The binder covers a patch of adenosylmethionine decarboxylase, from an unclassified Candidatus Gracilibacteria organism, where a helix runs through a short loop into a strand. It is a 70-residue minibinder that faces this surface with its second and fourth helices. All structures and outcomes here are computed predictions about the interface, not measurements.

Target sequence: MKGTHIISDLKEINFKNLKLDEKALKDFLSEIISKNGLTELGNYYHTFGKNNEITAVVALAESHISIHTWPEFSYVSLDIFVCNLKNDNSQKAKNIFYEILKFFGCKKYDYKELKRII

Starting binder sequence: NTEERYEEFARKNGLEDDEDAEFLFYPSEIMGLSDAQIERAVEIYKQNPDMDVDELFALIDRIIEEAQAQ

Modelled complex:
């Protein structure tokens, strides 16, 4: 089994300008998952009322995306894992990462890409 | 690693202190653009140095789209 795991810390996010809520994030993630030909199996979204932090976990066919927002720190933690039963889903993971950067208007981030091999 | 590749790229192009050039480089390399394609984006950026983040993304999108048309 092969896969691409992207781990990123998104920094200096302007949450005031973004006006993010669960519906906006869910609609965006569903759209980019479908656009990249991935199959969404289920999701879980939770908003913490104290700081309006959102935890999002989206289950894909043998894969996942997780996003945790921290408005009080202008920060988002991001995990994207795509598993490839036939061939190259690594570009799909990168496409999704790039779309997430655009969604958050993010110029400053750390990026790590791990290969998963059996 | 990507950080070492950026440092070499920045030195080659005289961009060591330009955070917008750094921003152009990392998404472009992640998306698989060649050094020549990234340098083309840098040339456009140098002609328009006050781009905001939306304009920088649009520049990256343009270069990605041109790469896919080949």
């Amino acid at each position: 089994m092969k896969g691409t795991h992207i781990i990123s810390d998104l920094k200096e996010i302007n949450f005031k300008n973004l006006k993010l809520d669960e519906k906006a994030l869910k609609d965006f993630l569903s759209e980019i998952i479908s656009k990249n030909g991935l199959t969404e199996l289920g999701n879980y979204y939770h908003t913490f009322g104290k700081n309006n932090e959102i935890t999002a976990v989206v289950a894909l066919a043998e894969s996942h995306i997780s996003i945790h927002t921290w408005p009080e720190f202008s920060y988002v933690s991001l995990d994207i894992f795509v598993c490839n039963l036939k061939n190259d889903n690594s570009q799909k993971a990168k496409n999704i990462f790039y779309e997430i950067l655009k969604f958050f208007g993010c110029k400053k981030y750390d990026y790590k890409e791990l290969k998963r091999i059996i | 690693n990507t950080e070492e590749r950026y440092e070499e790229f920045a030195r080659k192009n005289g961009l060591e202190d330009d955070e917008d050039a750094e921003f152009l480089f990392y998404p472009s390399e992640i998306m698989g653009l060649s050094d020549a394609q990234i340098e083309r984006a840098v040339e456009i950026y140098k002609q328009n140095p006050d781009m905001d983040v939306d304009e920088l993304f649009a520049l990256i999108d343009r270069i990605i789209e041109e790469a896919q048309a080949q």

Every substitution is in the binder. Each variant is built from and compared with the working design, the best one so far.

## Variant 1

Q: What happens with Y26Q in helix 2 and Q68R in helix 4?

A: Predicted binding is much weaker, and the pair is not kept. In the starting design, Y26 only grazes target Y109 and Q68 has no lasting contact. The variant cannot be placed reliably on the target, which such marginal contacts do not explain.

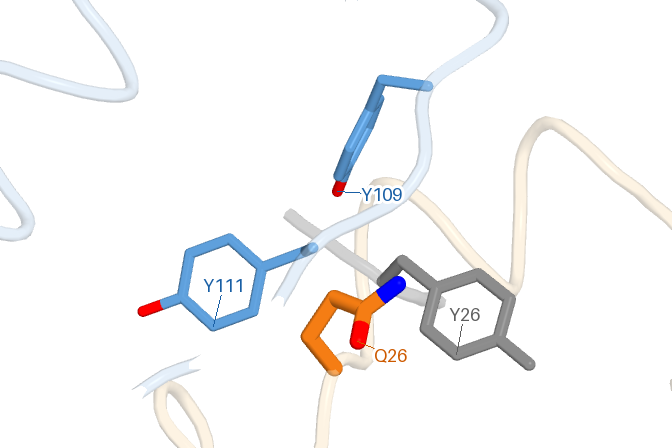
Y26Q is shown near target Y109 and Y111, with the old side chain gray, the new one orange and target residues blue. These views use one predicted model apiece and draw its polar contacts as dashes; the text counts only contacts that most of the models share.

## Variant 2

Q: How do E55D and F57Y, both in helix 4, fare?

A: They fall far behind in the prediction, with no dependable binding position. E55 is off the interface, but F57 nestles against target Y98, L101, K102 and G105 and makes a backbone hydrogen bond to Y98. An added hydroxyl may suit this largely nonpolar site poorly, though E55D could contribute.

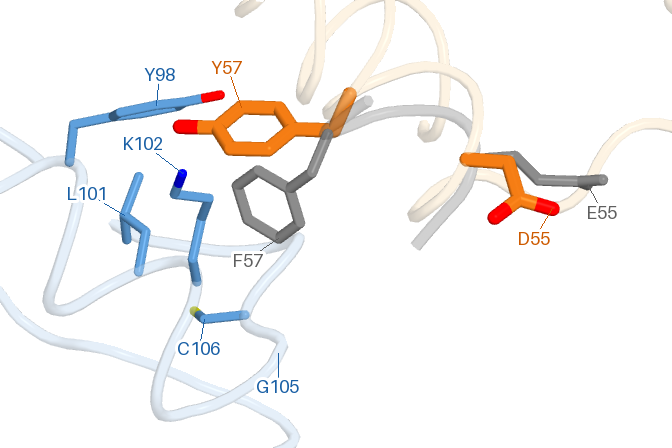
The F57Y and E55D variant is overlaid on the earlier pose, beside target Y98, L101, K102 and G105.

## Variant 3

Q: What about E39D in helix 3 together with F57H?

A: This pair underperforms badly in silico, and its placement is uncertain. E39 has no regular contact to lose, so suspicion falls on F57H. Histidine is smaller and more polar than phenylalanine and may cover target L101 less well.

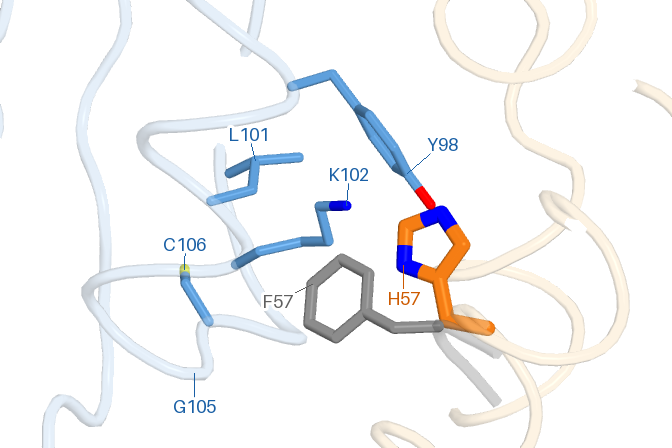
F57H is superimposed on the earlier pose, near target Y98, L101, K102 and G105.

## Variant 4

Q: What follows from F23T in helix 2 combined with F57L?

A: The combination is predicted to diminish binding greatly, leaving no credible bound arrangement. It removes both the ring lying against target K107 and the ring beside target L101. Lost nonpolar surface is a plausible cause, but the shares cannot be separated.

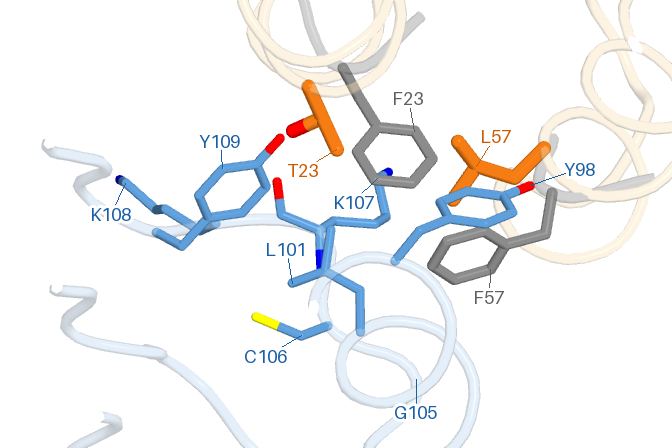
F57L and F23T are overlaid on the earlier pose, with target Y98, L101, K107 and Y109.

## Variant 5

Q: How does Y26Q do alongside M31L, also in helix 2?

A: Predicted binding is stronger, and this becomes the working design. Q26 grazes target Y109 much as tyrosine did. M31 lay against target N95 and Y98, whereas L31 keeps Y98, leaves N95 and makes a backbone hydrogen bond to target Q91. Leucine may seat the helix better, although neither substitution is tested alone.

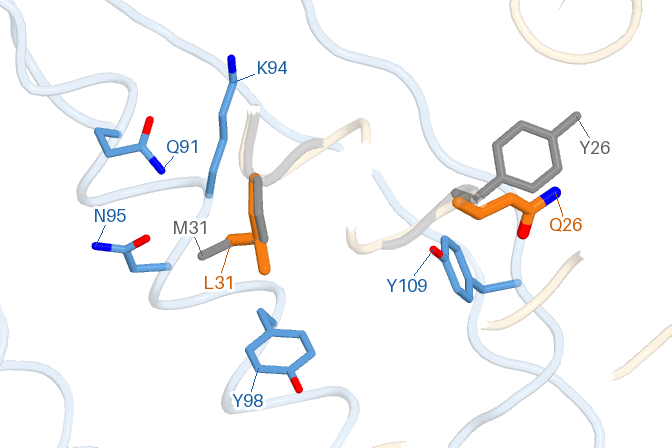
M31L and Y26Q are shown with target Q91, N95, Y98 and Y109.

## Variant 6

Q: What is the effect of pairing F57Y with D61Q, one helical turn away?

A: The variant comes out far behind in the prediction and cannot be positioned with confidence. Binder D61 had hydrogen-bonded to target Y98 and formed a salt bridge with target K102. Neutral glutamine cannot supply that charge, and tyrosine again adds polarity at 57, so either could be responsible.

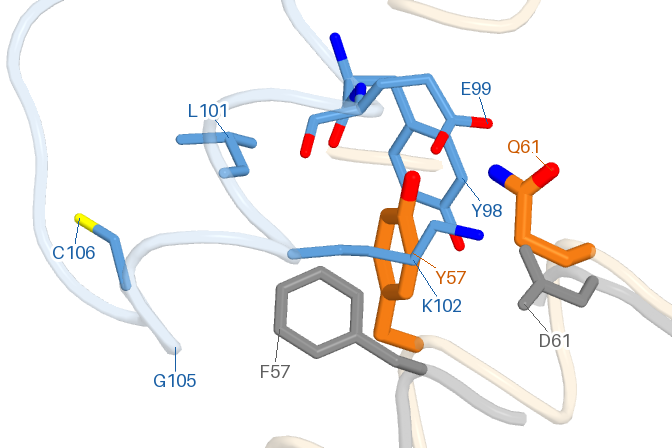
F57Y and D61Q are superimposed on the earlier pose, near target Y98, L101 and K102.

## Variant 7

Q: What comes of Q26K and L31F in helix 2?

A: They underperform in silico and are dropped. K26 rests against target Y109 and hydrogen-bonds to its backbone. F31 touches target K94 and Y98 but lacks the bond to Q91, while binder I30 gains a backbone hydrogen bond to K94. However, binder P27 loses touch with Y98, and D61 sits less snugly against target K102. The new contacts may come at the cost of the overall fit.

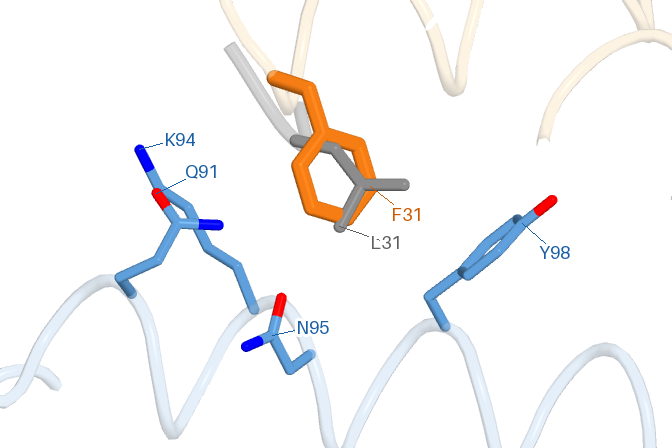
L31F is shown among target Q91, K94, N95 and Y98.

## Variant 8

Q: How does the binder respond to F23Y and I30T in helix 2?

A: Predicted binding is far weaker, with no trustworthy placement. F23 had lain against target K107, and I30 against target K94, F97, Y109 and Y111. Threonine is probably too small and polar for that aromatic cluster, but the new hydroxyl at 23 may also matter.

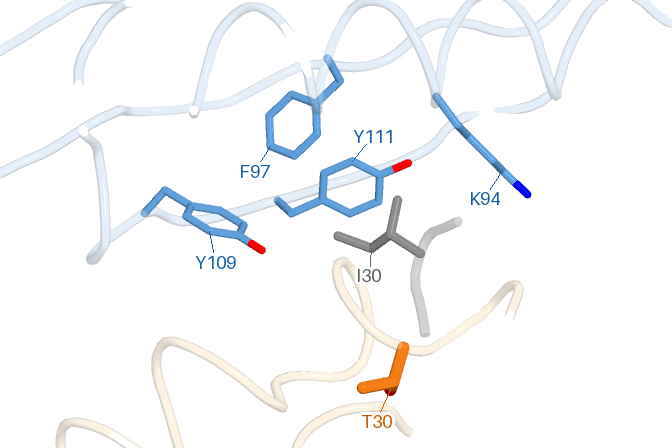
I30T is overlaid on the earlier pose, among target K94, F97, Y109 and Y111.

## Variant 9

Q: What does P27T, in helix 2, do on its own?

A: It is predicted to boost binding greatly and joins the working design. Like proline, T27 lies against target Y98, but it also hydrogen-bonds to target Y109, through both backbone and side chain. Binder F23 and Q26 now settle against Y109, while D61 loses some packing with target K102 but keeps the salt bridge. Threonine offers a hydroxyl and a backbone NH, both absent from proline, which likely help secure this helix to the target strand.

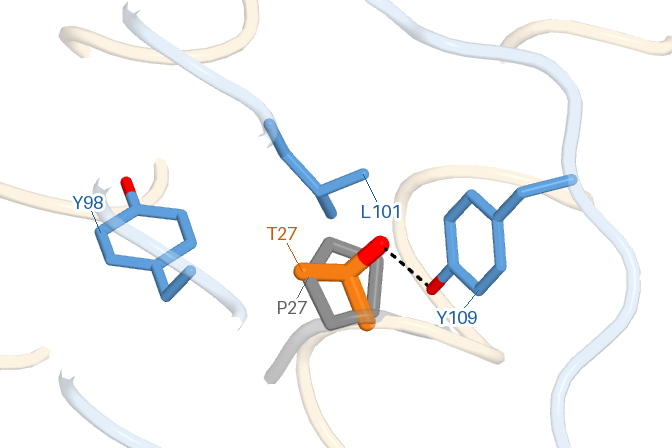
P27T is shown with target Y98, L101 and Y109.

## Variant 10

Q: Where does L31D leave the design?

A: It comes out behind in the prediction, so leucine stays. Both residues touch target Y98, and the contacts alone do not explain the drop. A likely reason is that a charged carboxylate, costly to strip of water, is a poorer neighbour for an aromatic ring.

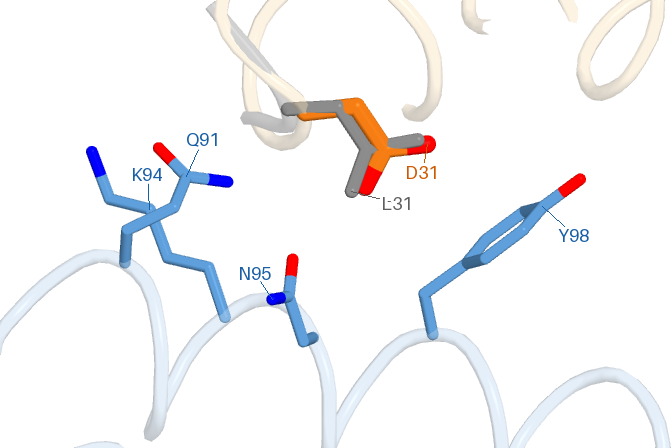
L31D is shown near target Q91, K94, N95 and Y98.

## Variant 11

Q: What is the result of L56R in helix 4?

A: Predicted binding is weaker, and L56 is retained. Either side chain only brushes target K107, but binder D20 loses its salt bridge to that lysine and binder V53 loses contact with target G105. The added positive charge may repel K107 or compete for D20.

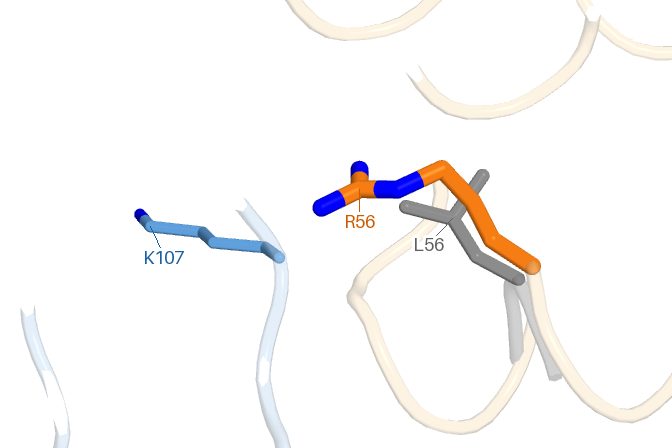
L56R is shown beside target K107.

## Variant 12

Q: How does Q68R behave by itself?

A: The prediction is essentially unchanged, and the working design stands. Neither residue engages the target from this spot near the binder's end. Since Y26Q is also tolerated, the result of variant 1 may reflect that particular combination or the earlier background.

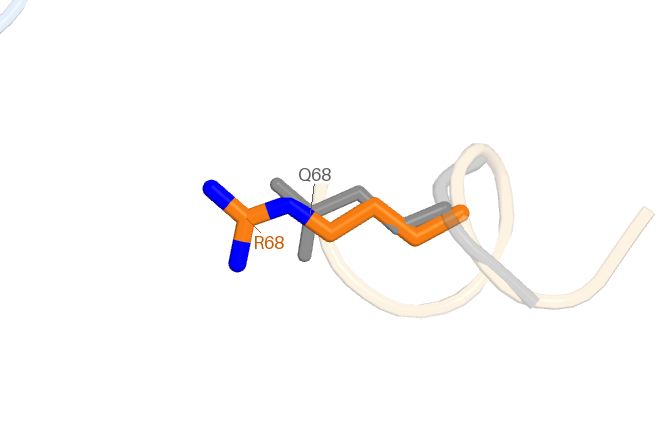
Q68R is shown, with no target residue close enough to draw.

## Variant 13

Q: What happens when F57L is joined by I64A, also in helix 4?

A: The pair is predicted to diminish binding and is set aside. L57 keeps the backbone hydrogen bond to target Y98 and still touches Y98 and K102, but no longer reaches L101 or G105. A64 gives up isoleucine's faint contact with Y98. Poorer filling at 57 seems the likelier cause, though it is not isolated.

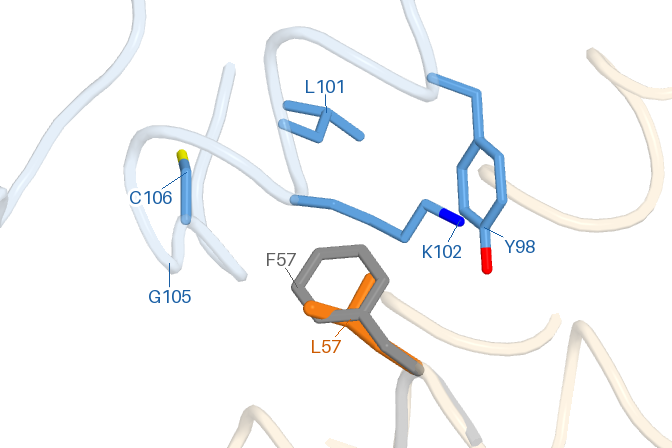
F57L is shown with target Y98, L101, K102 and G105.

## Variant 14

Q: How do S28L in helix 2 and L56I compare with the working design?

A: They come out about level in the prediction and are not adopted. Position 28 stays off the interface, I56 skims target K107 as leucine did, and binder L31 picks up contact with target K94. Unlike arginine, isoleucine leaves D20's salt bridge intact, consistent with a preference for an uncharged residue at 56.

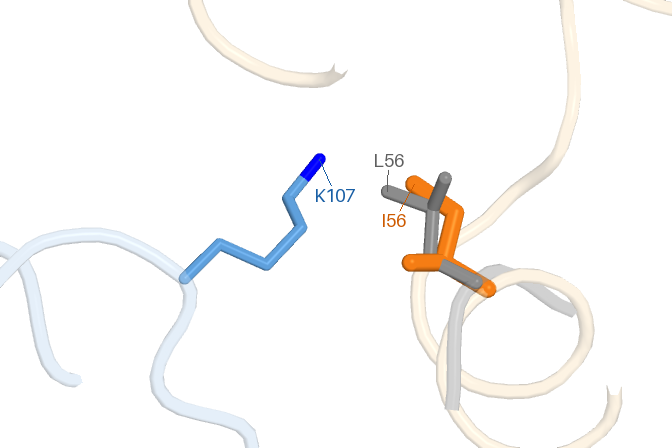
L56I is shown next to target K107.

## Variant 15

Q: What does I60L in helix 4 change?

A: Predicted binding is much the same, so I60 stays. Both isomers lie against target Y98, suggesting that either nonpolar shape serves. Binder D61 loses some packing against that ring but keeps its hydrogen bond.

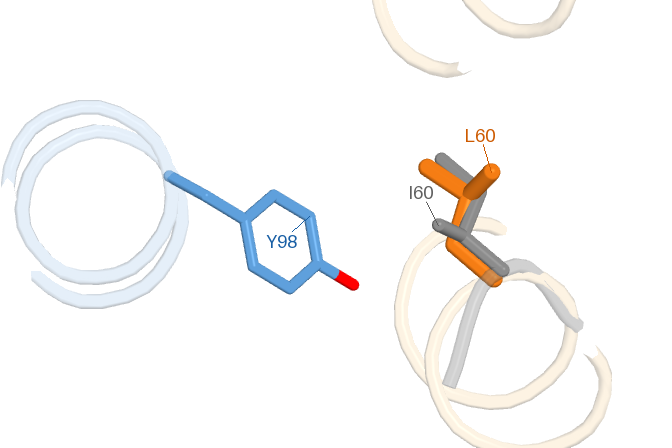
I60L is shown against target Y98.

## Variant 16

Q: What about K46G in helix 3 together with Q68R?

A: The pair performs about equally in silico and is not carried forward. Neither position holds on to the target before or after. Glycine can destabilize a helix, but no such cost is apparent at the interface.

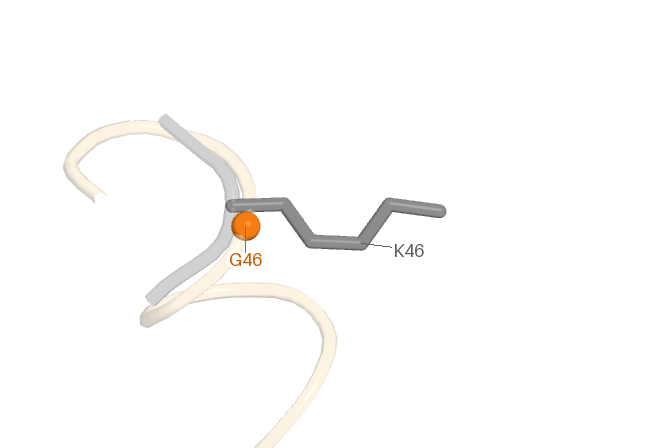
K46G is shown, with no target residue within drawing range.

## Variant 17

Q: What is the outcome of D61L alone?

A: It underperforms sharply in silico, and aspartate remains. The hydrogen bond to target Y98 and the salt bridge to target K102 both vanish, leaving leucine only glancing Y98. This position appears to need a carboxylate, which would also fit variant 6.

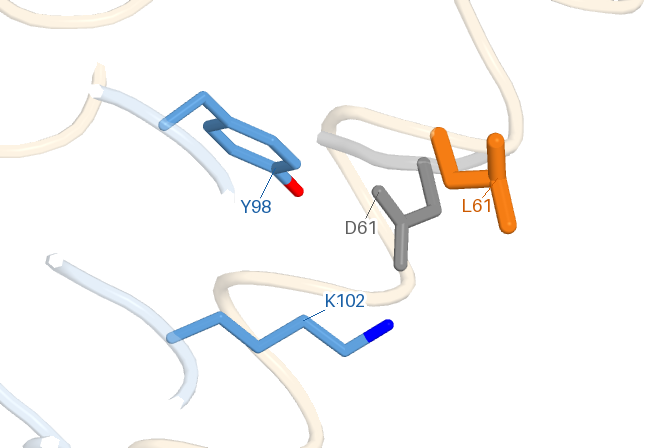
D61L is shown with target Y98 and K102.

## Variant 18

Q: How does E16L, in a binder loop, fare?

A: Predicted binding holds steady, and the substitution is not kept. Neither glutamate nor leucine makes lasting contact, so the added nonpolar surface has no partner on the target.

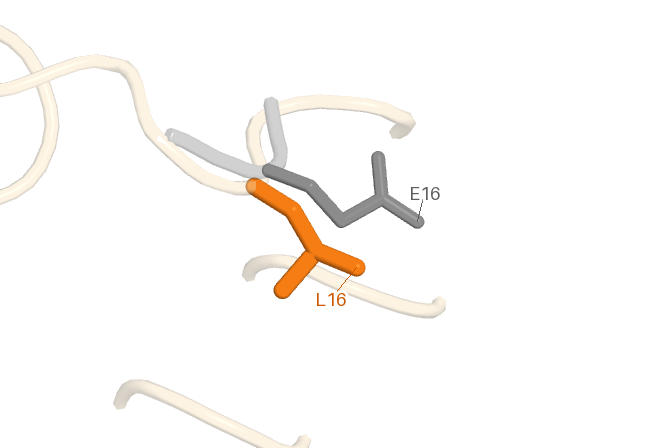
E16L is shown, with no target residue near enough to include.

## Variant 19

Q: What follows from N13H in helix 1?

A: The prediction shows no real difference, and N13 stays. Asparagine and histidine both remain clear of the interface, which probably explains the indifference.

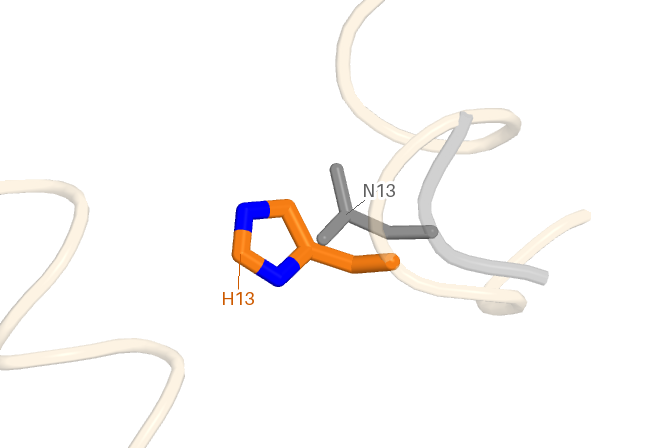
N13H is shown, with no target residue close enough to appear.

## What this target wants

The best design is variant 9, carrying Y26Q, P27T and M31L. Its predicted binding is far stronger than the starting design's, and its interface is modelled with confidence.

Final binder sequence: NTEERYEEFARKNGLEDDEDAEFLFQTSEILGLSDAQIERAVEIYKQNPDMDVDELFALIDRIIEEAQAQ

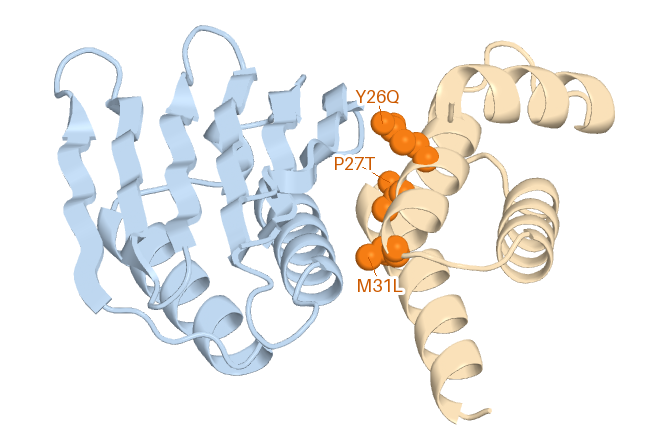
The final complex is shown with the target pale blue, the binder pale orange and side chains that differ from the start as orange spheres.

The predictions favor nonpolar cover around target Y98, supplied by binder L31, F57 and isoleucine or leucine at 60, together with T27, which also hydrogen-bonds to target Y109. They favor keeping F57 beside target L101 and G105, I30 in the aromatic cluster of target F97, Y109 and Y111, and F23 against target K107 and Y109, although these binder positions are only changed in pairs.

Acidic side chains meet the target's lysines: binder D61 pairs with K102 and bonds to Y98, while binder D20, never itself varied, pairs with K107.

The predictions argue against proline at 27, aspartate at 31, arginine at 56 and loss of the acid at 61, and more tentatively against smaller or more polar residues at 23, 30 and 57. Substitutions away from the interface offer no predicted gain.